# Nanobody mutations against a Vibrio mediterranei TolA domain protein

The target was the cell envelope integrity TolA C-terminal domain-containing protein from Vibrio mediterranei.

Target sequence: MRSIFFVALLIVSHSVSSQLESVESDVVKFGTIYTLIITNQLNVRGKYNGQNCKINLRLMDAGLNMQVKGVNIIDGFPSPHNTLCREALKVIASLEGLPKSDSAEVNSLLTNLNLTIVPE

Starting nanobody, numbered sequentially along the chain: QVQLVETGGGLVQAGGSLRLSCAASGNIGGIILFGWFRQAPGKQRELVAAIFSDGSTWYADSVKGRFTISRDNTKGSVYLQMNSLKPEDTAVYYCAAVGQLSGGLRPTYWGRGTQVTVSS

Predicted structure:
Amino acid sequence: MRSIFFVALLIVSHSVSSQLESVESDVVKFGTIYTLIITNQLNVRGKYNGQNCKINLRLMDAGLNMQVKGVNIIDGFPSPHNTLCREALKVIASLEGLPKSDSAEVNSLLTNLNLTIVPE
Amino acid sequence: QVQLVETGGGLVQAGGSLRLSCAASGNIGGIILFGWFRQAPGKQRELVAAIFSDGSTWYADSVKGRFTISRDNTKGSVYLQMNSLKPEDTAVYYCAAVGQLSGGLRPTYWGRGTQVTVSS
Repeated sequence: MRSIFFVALLIVSHSVSSQLESVESDVVKFGTIYTLIITNQLNVRGKYNGQNCKINLRLMDAGLNMQVKGVNIIDGFPSPHNTLCREALKVIASLEGLPKSDSAEVNSLLTNLNLTIVPE
Repeated sequence: QVQLVETGGGLVQAGGSLRLSCAASGNIGGIILFGWFRQAPGKQRELVAAIFSDGSTWYADSVKGRFTISRDNTKGSVYLQMNSLKPEDTAVYYCAAVGQLSGGLRPTYWGRGTQVTVSS
């Protein structure tokens, strides 16, 4: 499974297009928030110029927030010269929870996200 | 490049109000999200409020109904009105911004923070 933005493709009727775009937009908004939270904590831990990290982040709606269920590296696998994903996994493991939407529909889509993390 | 400067912090009694300001300067036309984070002593930095380019907002449960984020698009200023303040709101408050996607990257910007202290 490569992406949960499965419905991002272009098929447009007026009402269906508006609903799909709204849900897609809200998922992107929360993905942006999550990336901001993760990169903030990464920037405190070190500098990663020229590195990036792609992850699959799996979350569970825990009522008050989204809780991390699992994380896999998609790209940017750790090496002696690329530590970003290793440090990102540590940051993600330390998270006490992530923001959730007021919409149950949006939250169901936030349970499986692909994020590109580029610190700075 | 974007610079963020927070002002408006200070000492206030519980139940009181403060208004934080974040002055954004530089190439601000591409900002898709402004956020207010806070960091209490010994705790992780947490997102408390966000405002997106379409005017929609998000608030942490701990501040809903008490805090209001707003934006003056003509001045490039972002505000956090904080009402009914509690001692647990004591923290350094940081303004953050996320820029438009460019070259596959979303740049992030942080202010230096402003101290808010709520006495009982």

All structures and binding outcomes came from computed models of the complex, and none was measured.

## p.Leu33Tyr/p.Thr108Glu

The mutant p.Leu33Tyr/p.Thr108Glu ranked far worse than the starting sequence. Binder Leu33 in CDR1 had grazed target Thr32, Ile33 and Leu36, while Thr108 in CDR3 had rested against target Leu36. The mutant could not be placed reliably, so crowding by tyrosine and a charge beside the hydrophobic leucine were only possible explanations.

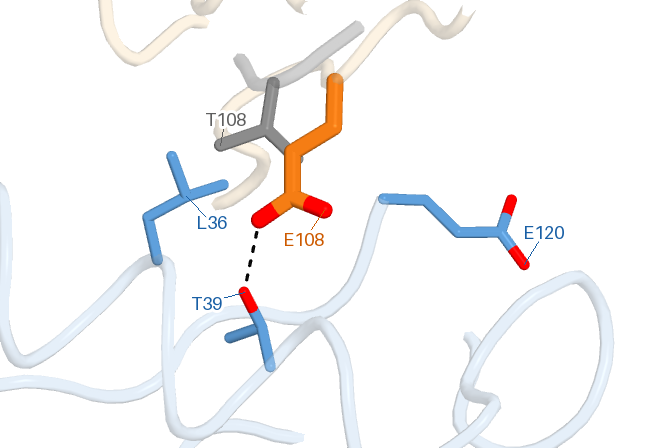
Binder p.Thr108Glu, with the old side chain in gray, the new one in orange, and target Leu36, Thr39 and Glu120 in blue. Here and below, any dashes link polar atoms that lie close in one sampled model; the text follows the consensus of the predictions, so the two can differ.

## p.Phe52Met/p.Pro107Leu

The predicted effect of p.Phe52Met/p.Pro107Leu was negative. Binder Phe52 in CDR2 had lain against target Lys29 and Ile33, whereas Pro107 in CDR3 had only brushed target Glu120. Flexible methionine may have replaced the flat ring poorly, but the model gave no dependable pose and neither mutation was tested alone.

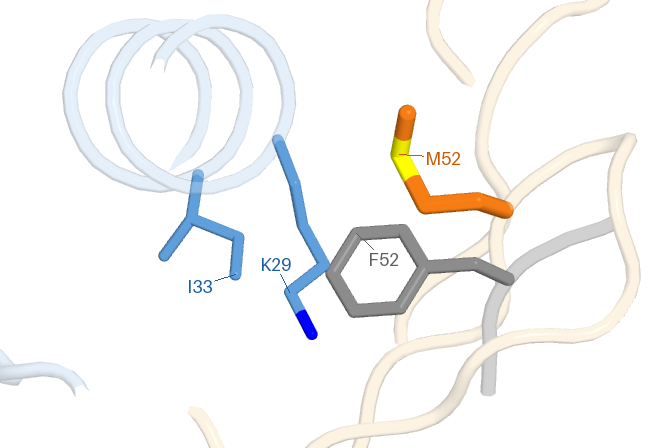
Binder p.Phe52Met with target Lys29 and Ile33.

## p.Asp54Asn

The CDR2 mutant p.Asp54Asn was a poorer predicted binder than the parent sequence. Binder Asp54 had formed a salt bridge with target Lys29, which asparagine scarcely reached. Because the two side chains are similar in size and shape, the lost negative charge was the likely cause.

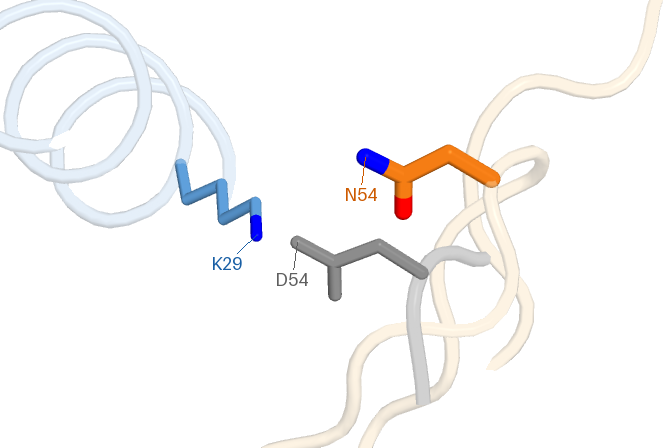
Binder p.Asp54Asn with target Lys29.

## p.Leu33Trp/p.Phe52Glu

The pair p.Leu33Trp/p.Phe52Glu was computed to be strongly unfavorable. No trustworthy binding arrangement emerged. Glutamate might have complemented target Lys29, but it removed the binder ring that had also covered hydrophobic target Ile33. Tryptophan may additionally have been too bulky for the space leucine occupied.

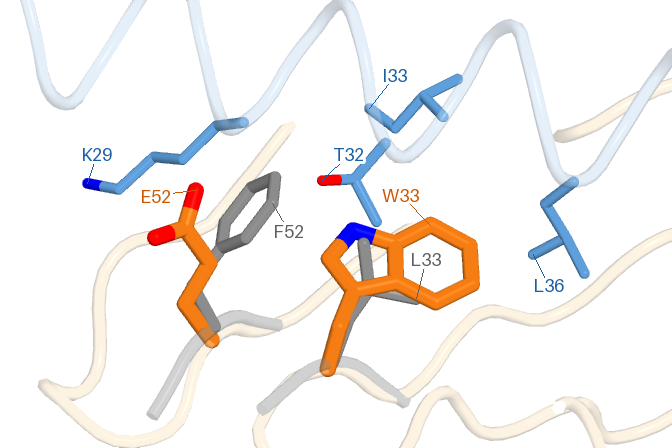
Binder p.Leu33Trp/p.Phe52Glu, overlaid on the earlier design's pose, with target Lys29, Thr32, Ile33 and Leu36.

## p.Asp54Gln/p.Trp58Tyr

With p.Asp54Gln/p.Trp58Tyr, both in CDR2, the nanobody scored below the parent sequence. Glutamine lost the salt bridge to target Lys29 and found no lasting partner. Tyrosine kept tryptophan's packing against target Phe30 and Pro99, but not its hydrogen bond to the target Lys100 backbone. A new hydrogen bond from binder Arg106 to target Thr32 apparently did not compensate.

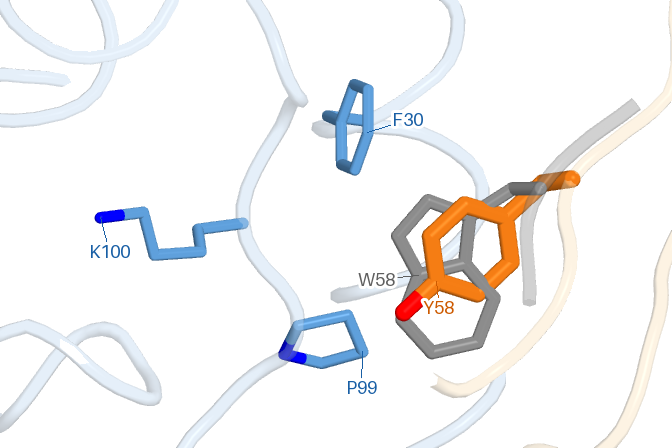
Binder p.Trp58Tyr with target Phe30, Pro99 and Lys100.

## p.Pro107Ser

The CDR3 mutant p.Pro107Ser ranked better and became the parent sequence. Serine, like proline, made only glancing contact with target Glu120. Nearby, binder Arg106 gained a hydrogen bond to target Thr32, and binder Leu105 lost its packing against target Val118. Removing proline's backbone constraint may have let the loop settle differently, since the direct contact did not explain the gain.

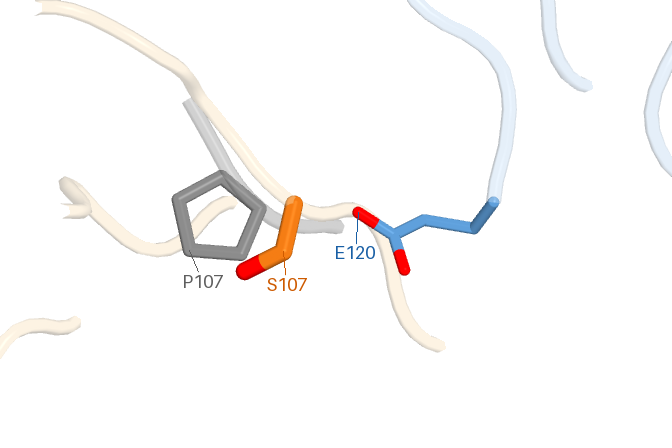
Binder p.Pro107Ser with target Glu120.

## p.Phe52Leu

On its own, p.Phe52Leu made a much poorer predicted binder than the new parent sequence. Without the binder's ring against target Lys29 and Ile33, the complex could no longer be modelled with confidence. Leucine is also hydrophobic, which suggested that this site needed the breadth or flatness of phenylalanine.

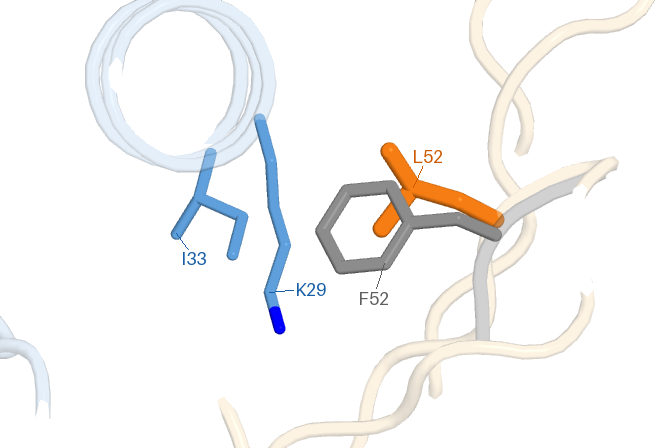
Binder p.Phe52Leu with target Lys29 and Ile33.

## p.Leu33Tyr/p.Asp54Arg

The combination p.Leu33Tyr/p.Asp54Arg scored far below the parent sequence. Arginine put a positive charge where the binder had paired with target Lys29, inviting repulsion. Tyrosine added bulk and a hydroxyl where leucine had skimmed the target helix. With the pose uncertain, neither contribution could be singled out.

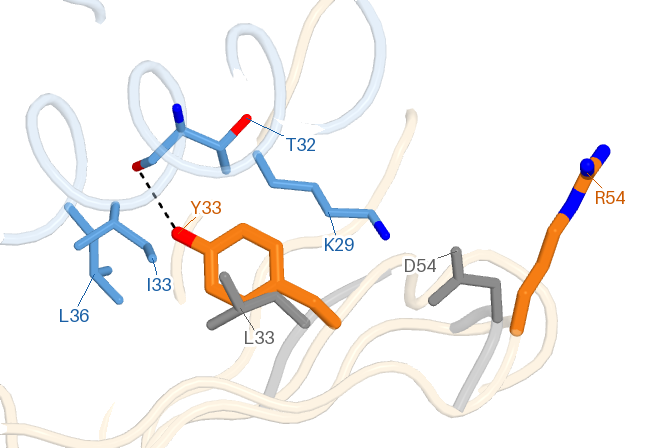
Binder p.Leu33Tyr/p.Asp54Arg with target Lys29, Thr32, Ile33 and Leu36.

## p.Trp58Tyr

Tested alone, p.Trp58Tyr ranked worse than the parent sequence. The nanobody shifted, and tyrosine lay against target Ile33 and Pro99, giving up target Phe30 and the backbone hydrogen bond to target Lys100. Binder Asp61 also moved away from like-charged target Asp102, but any relief seemed too small to offset the loss of tryptophan's contacts.

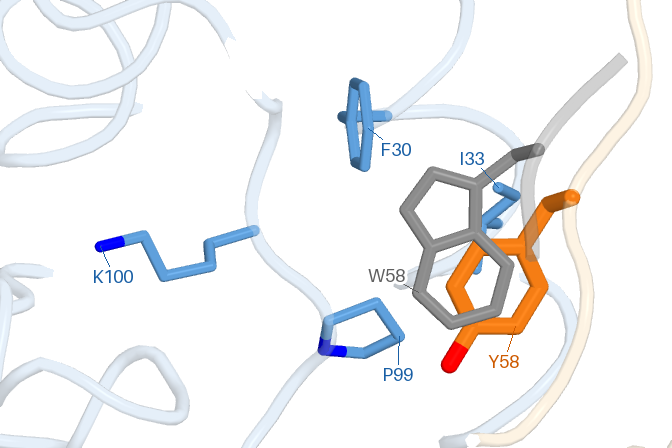
Binder p.Trp58Tyr with target Phe30, Ile33, Pro99 and Lys100.

## p.Asp54Ile

For p.Asp54Ile, the predicted effect was strongly negative. Isoleucine packed against target Lys29 but could not pair with its charge. Nonpolar contact thus appeared a poor substitute for the salt bridge, even though binder Asp61 again left the vicinity of target Asp102.

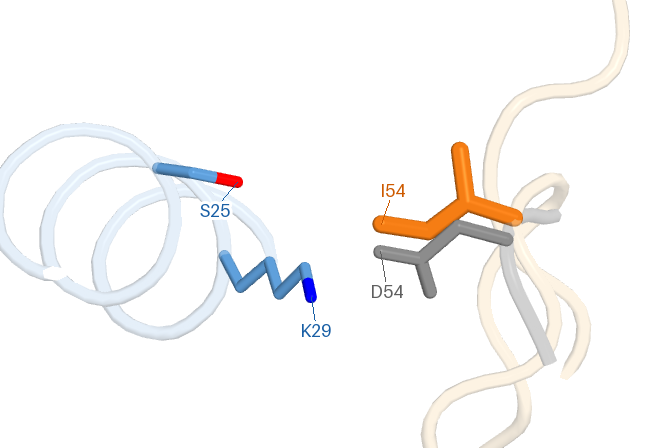
Binder p.Asp54Ile with target Ser25 and Lys29.

## p.Trp58Arg

The mutant p.Trp58Arg ranked far worse than the parent sequence. Arginine kept contact with target Phe30 and formed a salt bridge with target Asp26, but lost the packing on target Pro99 and the bond to the Lys100 backbone. The new ion pair was probably worth less than an indole spanning the target's helix and loop.

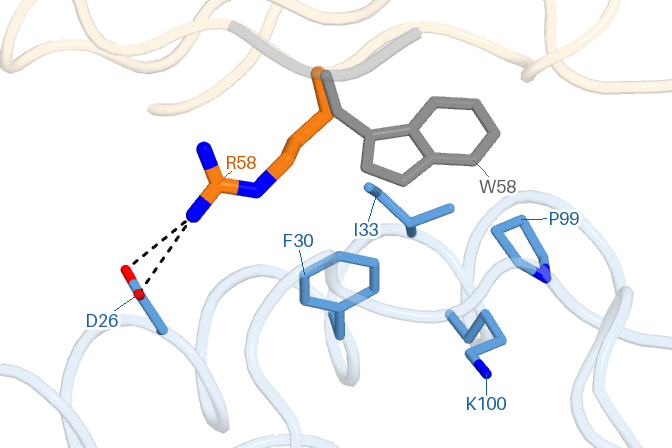
Binder p.Trp58Arg with target Asp26, Phe30, Ile33, Pro99 and Lys100.

## p.Asp54Arg/p.Trp58Glu

Together, p.Asp54Arg/p.Trp58Glu were computed to be highly unfavorable. In an altered pose, binder Arg54 had no stable target partner, and binder Glu58 retained only the contact with target Phe30. Losing both the salt bridge to target Lys29 and tryptophan's hold on the target loop plausibly accounted for the drop.

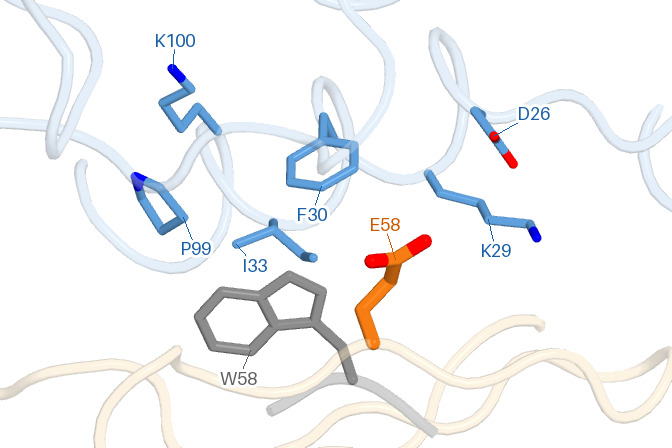
Binder p.Trp58Glu with target Asp26, Lys29, Phe30, Ile33, Pro99 and Lys100.

## p.Ile32Val/p.Leu33Phe

The CDR1 mutant p.Ile32Val/p.Leu33Phe was a better predicted binder, and both mutations joined p.Pro107Ser in the parent sequence. The pose moved, and binder Phe33 packed against target Ile33 and Leu36, which leucine had only grazed. Binder position 32 made no consistent contact before or after. Fuller coverage of the hydrophobic helix face was a plausible reason, although no mutant isolated phenylalanine's share. Unlike the earlier tyrosine and tryptophan, it carried no polar group, but those had been paired with other interface mutations.

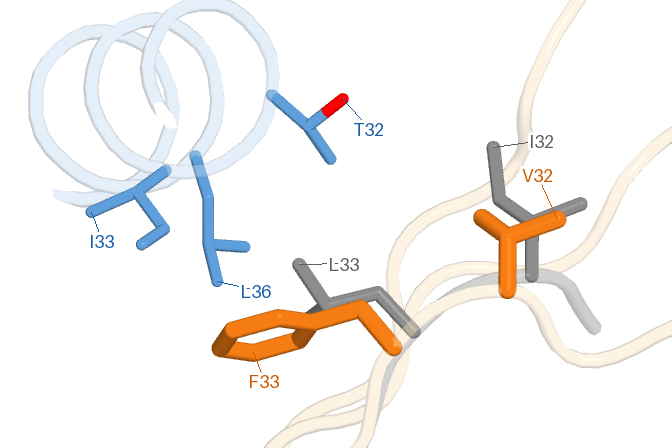
Binder p.Ile32Val/p.Leu33Phe with target Thr32, Ile33 and Leu36.

## p.Val98Leu

In CDR3, p.Val98Leu scored below the updated parent sequence. Valine had sat against target Thr32 and Leu36, whereas leucine only just reached Thr32. The nanobody moved, and its Arg106 lost the hydrogen bond to target Thr32. The longer side chain may have disturbed an already close fit.

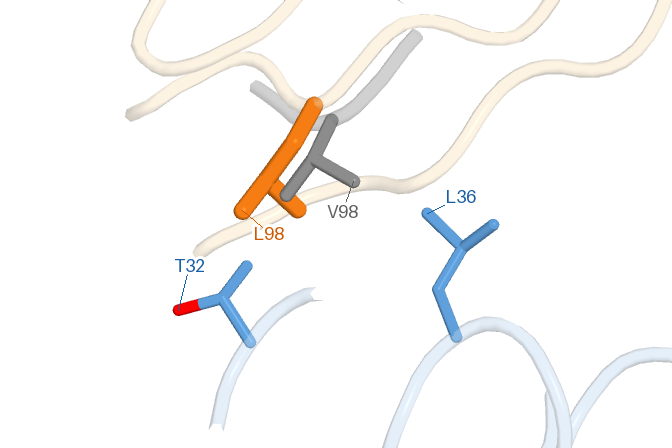
Binder p.Val98Leu with target Thr32 and Leu36.

## p.Phe52Asp/p.Asp54Trp

The double mutant p.Phe52Asp/p.Asp54Trp was a far poorer predicted binder. It reversed the order of the aromatic and acidic binder residues that had engaged target Lys29, and yielded no reliable pose. Each kind of side chain was presumably useful only in its original place, with the ring also reaching target Ile33.

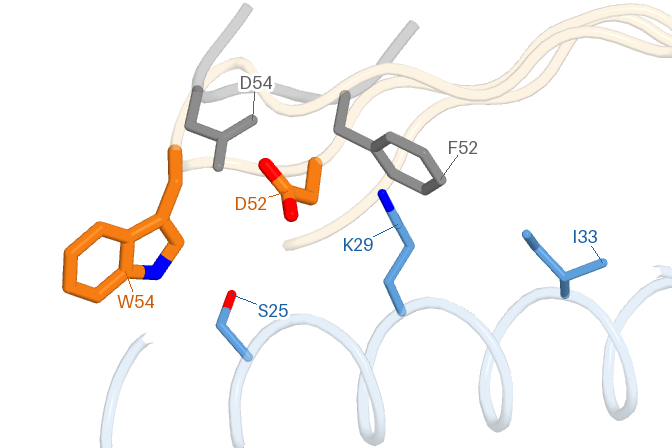
Binder p.Phe52Asp/p.Asp54Trp with target Ser25, Lys29 and Ile33.

## p.Ala96Ser

The mutant p.Ala96Ser ranked about level with the parent sequence and was not carried forward. At this CDR3 position, both alanine and serine made marginal contact with target Leu36, so the added hydroxyl seemed to matter little.

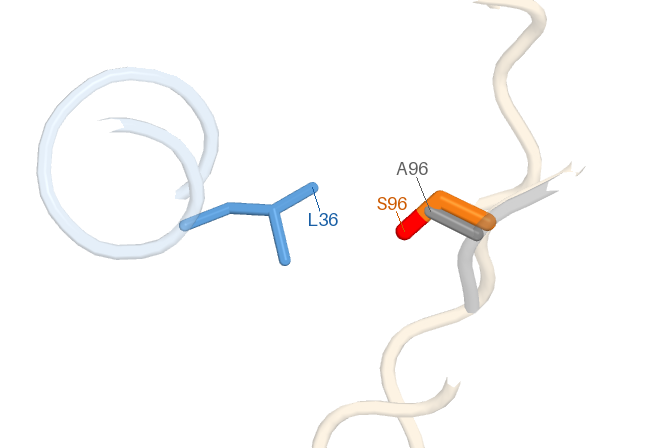
Binder p.Ala96Ser with target Leu36.

## p.Ile32Val/p.Leu33Phe/p.Pro107Ser

The best design overall carried p.Ile32Val/p.Leu33Phe/p.Pro107Ser. It ranked far better than the starting sequence, and its interface was predicted with confidence.

Final sequence: QVQLVETGGGLVQAGGSLRLSCAASGNIGGIVFFGWFRQAPGKQRELVAAIFSDGSTWYADSVKGRFTISRDNTKGSVYLQMNSLKPEDTAVYYCAAVGQLSGGLRSTYWGRGTQVTVSS

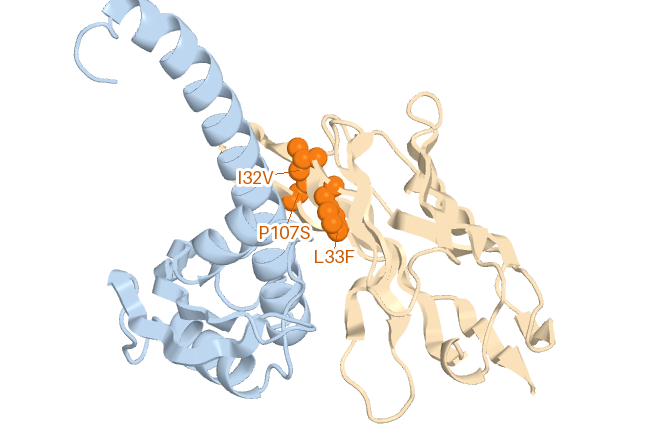
The whole final complex, with the target in pale blue, the binder in pale orange, and side chains that differ from the start as orange spheres.

The predictions favored a binder that covered the hydrophobic helix face around target Ile33 and Leu36. Phenylalanines at binder positions 33 and 52 and a compact valine at 98 suited it, supported by binder Thr108 and the unmutated framework residues Phe37, Leu47 and Trp110. They also favored aspartate at binder position 54 to pair with target Lys29, and tryptophan at 58 to span target Phe30 and Pro99 while bonding to the Lys100 backbone. Serine was preferred to proline at binder position 107, possibly through its effect on the loop.

In the binder, the models argued against removing the ring at 52, neutralizing or reversing the charge at 54, replacing tryptophan at 58 with a smaller ring or a charged side chain, and lengthening the side chain at 98.